Interviewer: A loop glutamate stands out at this site on Photosystem II protein PsbQ from Gloeobacterales, with three side chains of a 77-residue minibinder around it.

The target: MRLPEALNREMFALMDRQLAVIDDATATEQALLDRYGENRQTLPNLTDLVAVREEGRENYRRLSNLLLTISGTLPEYATDAVRKLRQTAVFTGERIKTALFTVEEVKRNWRMP

The starting binder: DDDRLFELLRELRLAFSRGGMNPDAIREFYEKAREKYGDLSPDQWREFFRVAKKYARANRALYDLLDELERDRLRER

Designer: That is the target's Glu38. Every structure and binding change here is a computed prediction, not an observation. Each variant is compared with the parent, the best design so far.

Interviewer: The binder's Asp3 forms a salt bridge with target Arg40. Will the target be bound less tightly with glutamate in place of Asp3?

Designer: No, about equally tightly in the prediction. Glutamate only grazes Arg40, so that bridge seems dispensable. The parent stays.

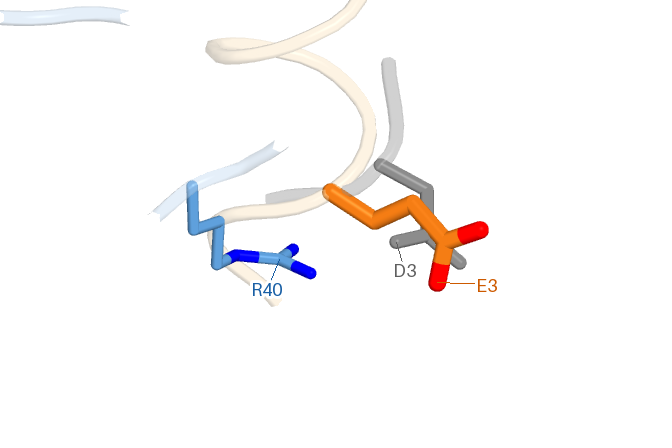
Glutamate in place of Asp3 near Arg40, with the old side chain gray, the new orange and target residues blue. The close-ups each come from a single predicted structure, whose polar contacts are dashed; the description keeps to bonds found in a majority of the models.

Interviewer: Take serine in place of Asp2, whose backbone hydrogen-bonds to target Arg40, and proline in place of Arg10, which rests against target Glu38. Should binding hold, rise or fall?

Designer: It is likely to fall sharply, and no reliable complex emerges. Proline may disrupt the first helix, though the swaps can't be separated.

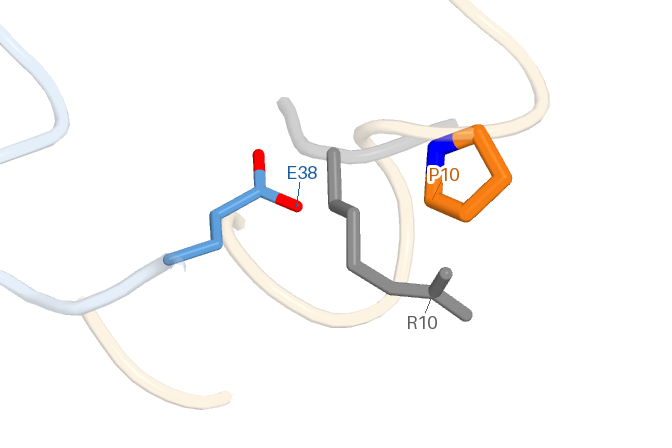
Proline in place of Arg10, overlaid on the parent's pose beside target Glu38.

Interviewer: Phe16 touches target Glu54, and Tyr55 lies on target Thr47, Val50 and Ala51. With proline in place of Phe16 and phenylalanine in place of Tyr55, does the binder hold tighter?

Designer: Seemingly not; its predicted grip loosens greatly, leaving its placement uncertain. Another helical proline is suspect, but the lost hydroxyl could contribute.

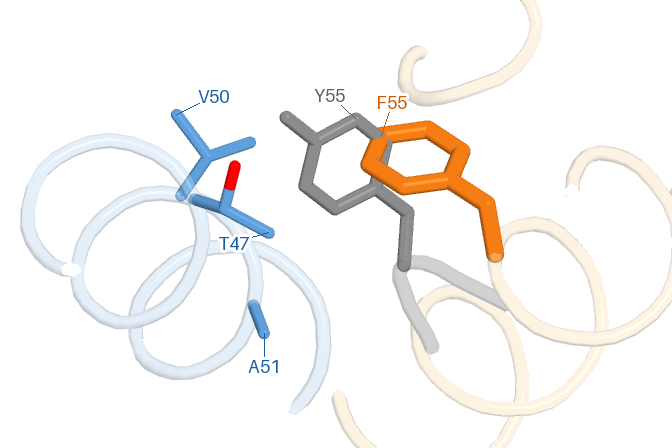
Phenylalanine in place of Tyr55, overlaid on the parent's pose by target Thr47, Val50 and Ala51.

Interviewer: Could tyrosine in place of Arg10, next to target Glu38, cost some grip?

Designer: Yes, the modelled grip loosens. Tyrosine still touches Glu38, but probably misses arginine's attraction to the negative charge.

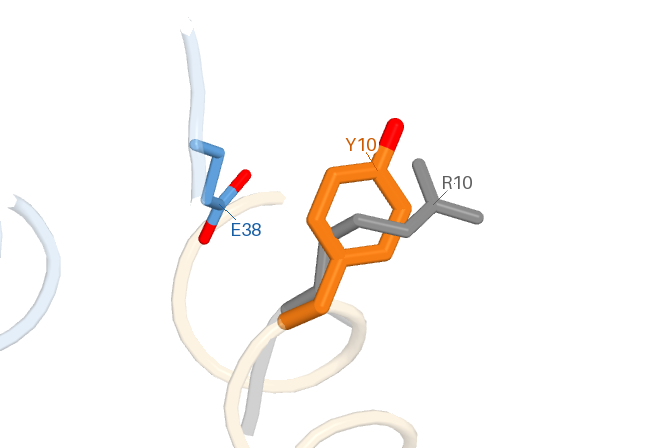
Tyrosine in place of Arg10 beside target Glu38.

Interviewer: Leu9 meets target Leu43, while Ala58 meets target Glu55 and Glu58 and hydrogen-bonds through its backbone to target Arg62. Is binding gained or reduced with valine in place of Leu9 and glutamine in place of Ala58?

Designer: Reduced, by prediction. Valine still reaches Leu43. Glutamine adds a hydrogen bond to Glu55 and contact with target Phe91, but binder Arg57 loses its bridge to Glu55, perhaps a poor trade.

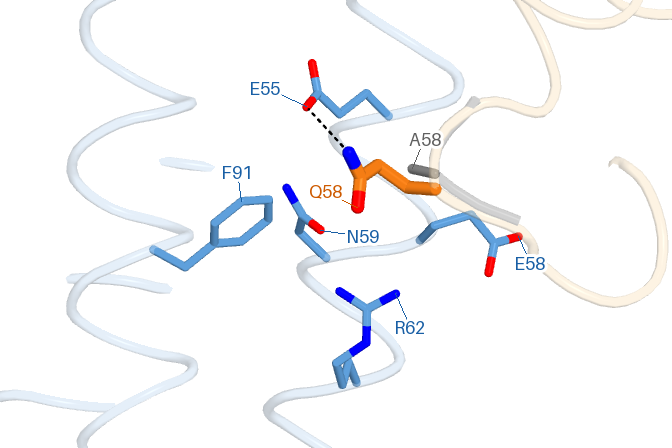
Glutamine in place of Ala58 among target Glu55, Glu58, Arg62 and Phe91.

Interviewer: Phe6 sits against target Glu38, Asn39 and Leu43. What's the verdict on alanine in place of Phe6, with glutamate in place of Ala58 by those two target glutamates?

Designer: Very unfavorable: much weaker predicted binding, with no dependable arrangement. Removing the ring and putting an acid among acids could both hurt.

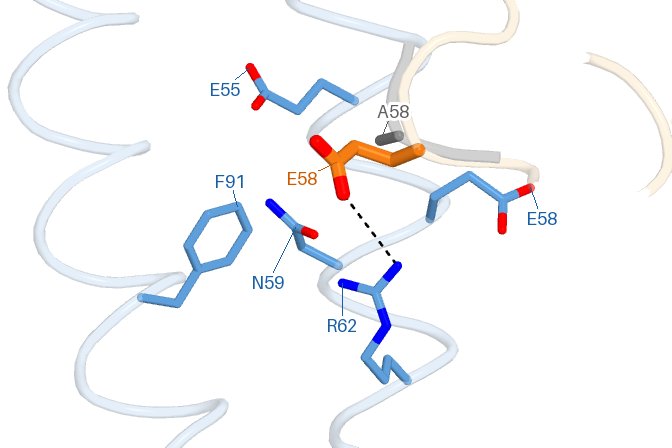
Glutamate in place of Ala58 near target Glu55, Glu58 and Arg62.

Interviewer: Will the target be held less tightly with tyrosine in place of Leu9, which contacts target Leu43?

Designer: Yes, far less tightly in the model, which cannot place the binder convincingly. The larger ring may not fit there.

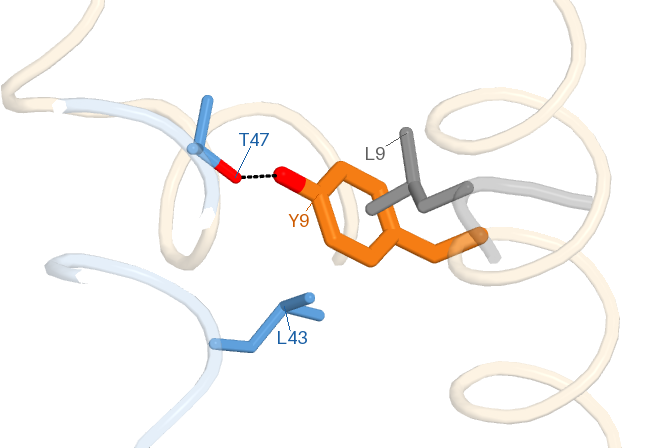
Tyrosine in place of Leu9 near target Leu43 and Thr47.

Interviewer: Ser17 hydrogen-bonds to target Arg53, and Gly19 brushes the target's Arg57. What is expected of alanine in place of both?

Designer: A loss of binding. Ala17 only skims target Val50 and Arg53, and Ala19 makes no lasting contact. Binder Met21 reaches target Glu54, but Phe6, Leu9 and Arg13 each lose a contact, suggesting a shifted helix.

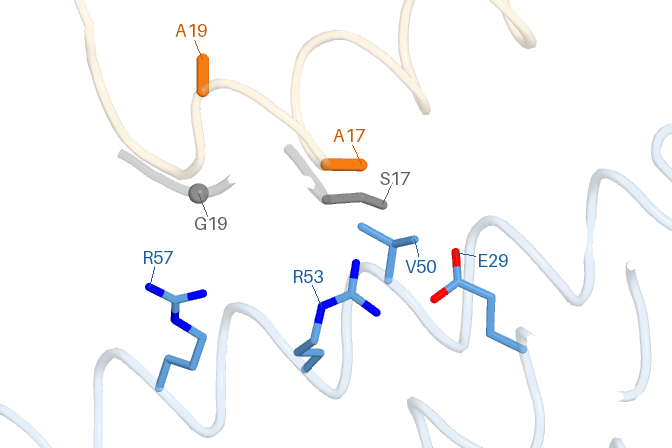
Alanine in place of Ser17 and Gly19 near target Glu29, Val50, Arg53 and Arg57.

Interviewer: Leu14 has no consistent contact with the target. Does arginine in place of Leu14 give a tighter hold?

Designer: Seemingly yes, a far tighter predicted hold. Arg14 forms a salt bridge with target Glu38, and Arg13 gains target Leu43. The added charge pairing apparently outweighs Phe6 leaving Glu38 and Leu9 leaving Leu43. This becomes the parent.

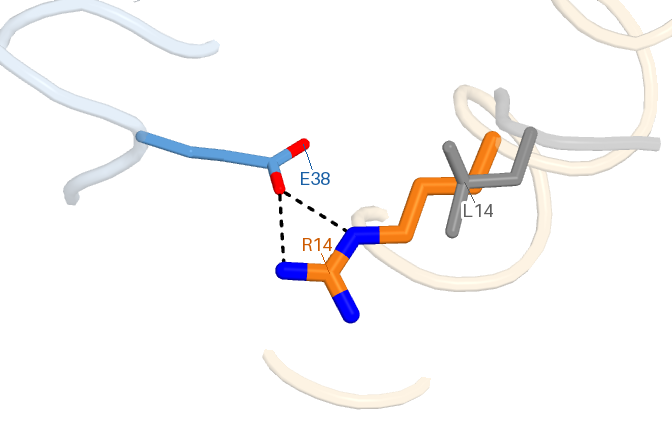
Arginine in place of Leu14 beside target Glu38.

Interviewer: Phe6 now lies on target Asn39, Arg40 and Leu43. Arg13 bridges to target Glu29 and Glu38 and touches Leu33, Leu43, Leu46 and Val50. Could leucine in place of Phe6 and alanine in place of Arg13 cost grip?

Designer: Yes, a great deal, the model says. Leu6 keeps only Leu43, Ala13 hardly reaches Val50, and the bridges from Asp3 and Arg14 vanish, though Asp2 gains one. Losing Arg13's charge and long stem probably matters, but that swap isn't isolated.

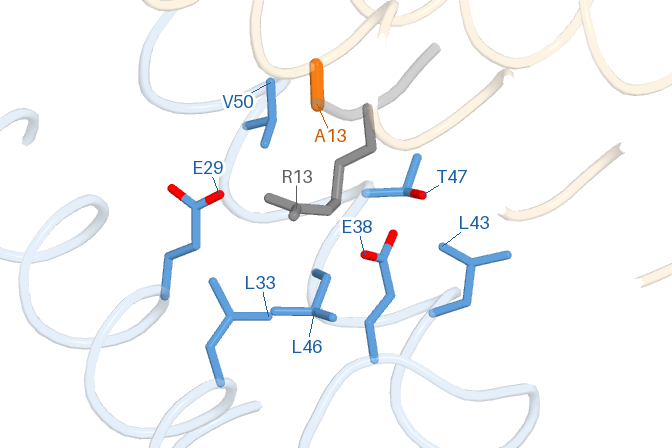
Alanine in place of Arg13 amid target Glu29, Glu38, Leu43 and Val50.

Interviewer: Asp2 now only grazes target Arg40. Is binding gained or reduced with glutamate in place of Asp2?

Designer: Neither; the prediction hardly moves. Glutamate keeps the charge and the same marginal contact. The parent stays.

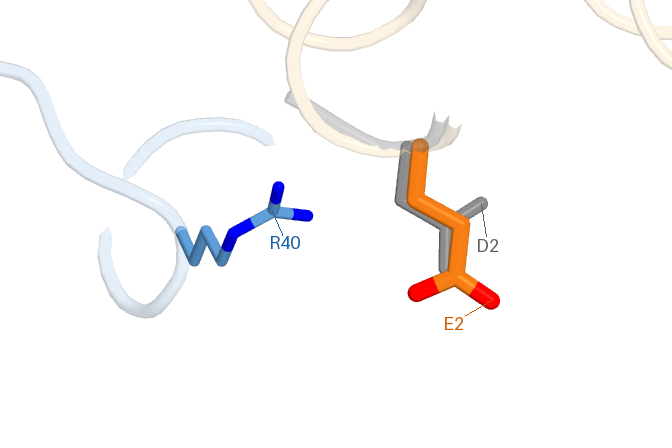
Glutamate in place of Asp2 near target Arg40.

Interviewer: What's the verdict on leucine in place of Phe6, against the target's loop and Leu43, with phenylalanine in place of Arg14, the partner of target Glu38?

Designer: Very unfavorable: far weaker computed binding. Leu6 touches only Arg40, Phe14 finds no stable partner, and Arg13 leaves target Leu43 and Leu46. The lost bridge and reduced packing may share the blame.

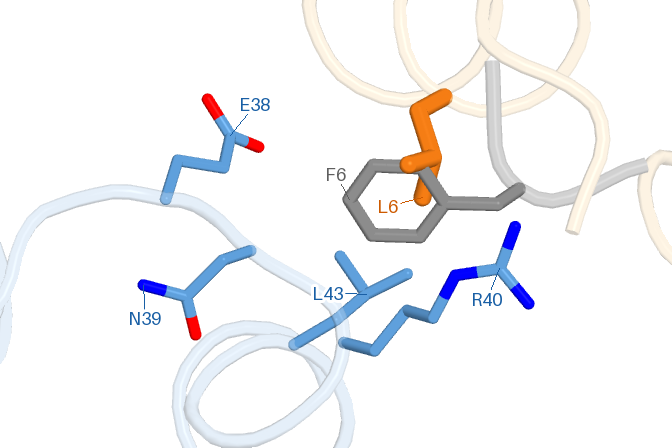
Leucine in place of Phe6 by target Glu38, Asn39, Arg40 and Leu43.

Interviewer: Tyr55 now hydrogen-bonds to target Thr47 besides covering it, Val50 and Ala51. Binder Arg57 bridges to target Glu55, close to target Arg95's like charge. Will binding weaken with histidine in place of Tyr55 and phenylalanine in place of Arg57?

Designer: Yes, greatly, by prediction. Histidine loses the hydrogen bond and Ala51, while phenylalanine makes no sustained contact. Relieving repulsion from Arg95 apparently cannot cover those losses.

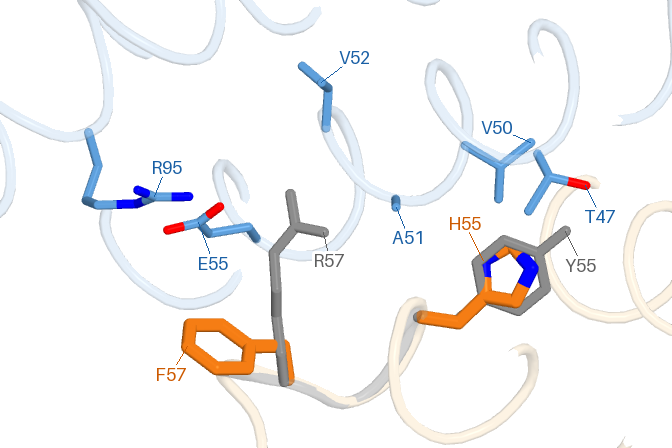
Histidine in place of Tyr55 and phenylalanine in place of Arg57 near target Thr47, Val50, Glu55 and Arg95.

Interviewer: Is tyrosine in place of Phe6, on target Asn39, Arg40 and Leu43, expected to keep, gain or lose binding?

Designer: Likely to keep it. The ring retains those neighbors and adds a hydrogen bond to target Glu38's backbone, perhaps offset by Arg13 leaving target Leu33 and Val50. Phenylalanine stays.

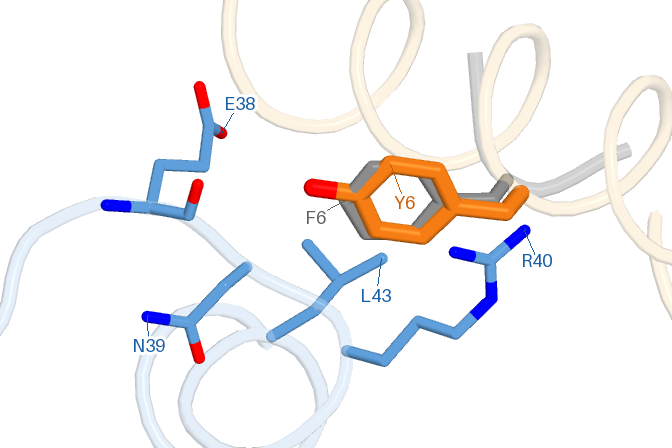
Tyrosine in place of Phe6 beside target Glu38, Asn39, Arg40 and Leu43.

Interviewer: Ser17 now hydrogen-bonds to target Glu29 and Arg53, while Lys32 has no regular target contact. Do tyrosine in place of Ser17 and isoleucine in place of Lys32 tighten the hold?

Designer: Seemingly not; the modelled grip loosens sharply. Tyrosine leans on both residues without those hydrogen bonds and may be too bulky. Ile32 stays off the target, though it could affect the fold.

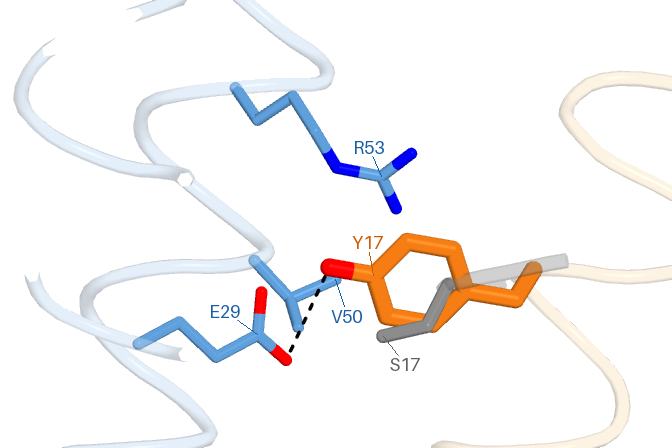
Tyrosine in place of Ser17 among target Glu29, Val50 and Arg53.

Interviewer: Could alanine in place of that hydrogen-bonding Ser17, with leucine in place of Tyr55 on target Thr47, Val50 and Ala51, cost grip?

Designer: No, the predicted grip tightens. Ala17 nestles against Val50, its backbone hydrogen-bonding to Arg53. Leu55 covers all three of tyrosine's neighbors, and Arg13 trades Leu33 for Thr47. Nonpolar side chains may suit this largely nonpolar patch, but neither earns sole credit, and Ala17 fared worse earlier alongside Ala19. Both swaps enter the parent.

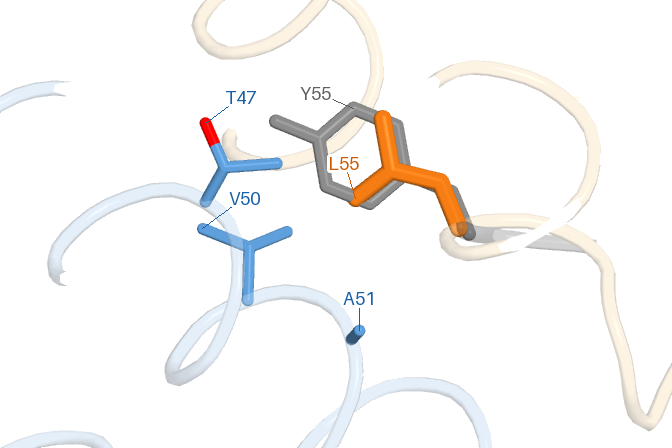
Leucine in place of Tyr55 against target Thr47, Val50 and Ala51.

Interviewer: Asp3 bridges to target Arg40, and Phe6 touches Asn39, Arg40 and Leu43. Is binding gained or reduced with glutamate in place of Asp3 and tyrosine in place of Phe6?

Designer: Neither, in the model. Glutamate slips from the bridge and tyrosine bonds to target Glu38's backbone, echoing their separate neutral results. Neither is kept.

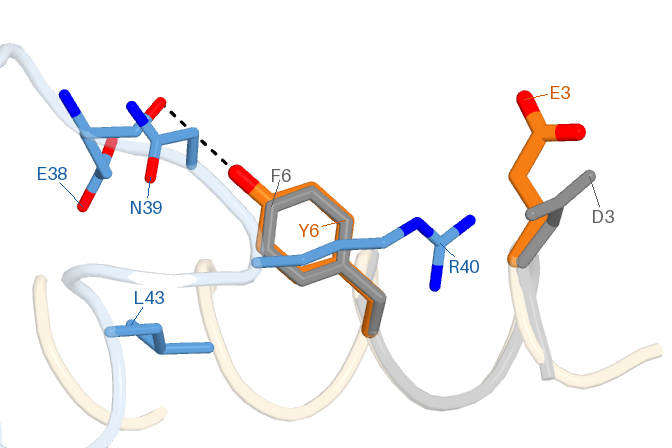
Tyrosine in place of Phe6 and glutamate in place of Asp3 by target Glu38, Asn39, Arg40 and Leu43.

Interviewer: What's the verdict on tyrosine in place of that same Phe6, with phenylalanine in place of Tyr37, which has no settled target contact?

Designer: Indifferent: no real predicted change. Tyr6 makes its backbone hydrogen bond and Phe37 stays off the target. The parent stands.

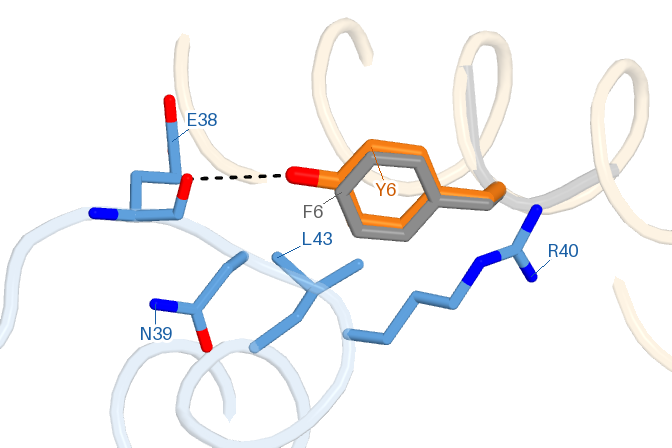
Tyrosine in place of Phe6 near target Glu38, Asn39, Arg40 and Leu43.

Interviewer: Will this parent bind less tightly with only tyrosine in place of Phe6, against the target's loop and Leu43?

Designer: No, about equally tightly by prediction. The packing persists and the hydrogen bond to Glu38 returns, suggesting that the ring matters more than the hydroxyl.

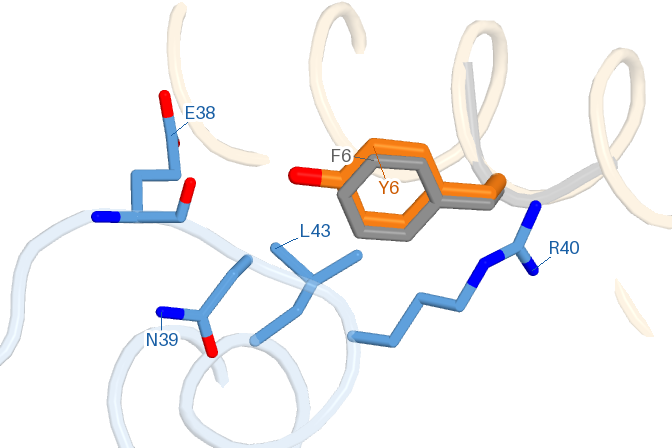
Tyrosine alone in place of Phe6 by target Glu38, Asn39, Arg40 and Leu43.

Interviewer: Which design comes out best?

Designer: The one carrying Arg14, Ala17 and Leu55, predicted to bind far better than the start, with a confidently modelled interface.

Its sequence: DDDRLFELLRELRRAFARGGMNPDAIREFYEKAREKYGDLSPDQWREFFRVAKKLARANRALYDLLDELERDRLRER

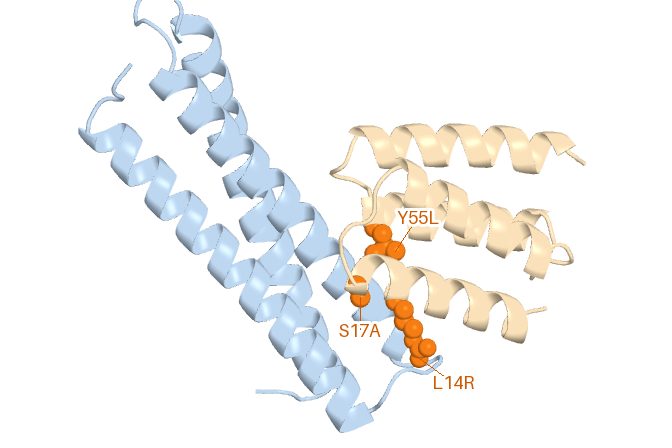
The final complex, with the target pale blue, the binder pale orange and the changed side chains as orange spheres.

Interviewer: What does this target want from a binder?

Designer: The predictions favor positive charge around target Glu38: binder Arg10 beside it, Arg14 bridging to it, and Arg13 bridging to both it and Glu29. They favor phenylalanine or tyrosine at binder position 6, and small Ala17 paired with nonpolar Leu55 around target Val50. At the other end, binder Lys54 pairs with target Asp48, Arg57 with Glu55, and little Ala58 fits against Glu55 and Glu58. Either acid serves at binder positions 2 and 3.

They disfavor tyrosine at positions 9 and 10. Less certainly, since these swaps come in pairs, they argue against prolines in the first helix, shrinking Phe6, enlarging positions 17 or 58, and removing the arginines that bridge to the target's glutamates.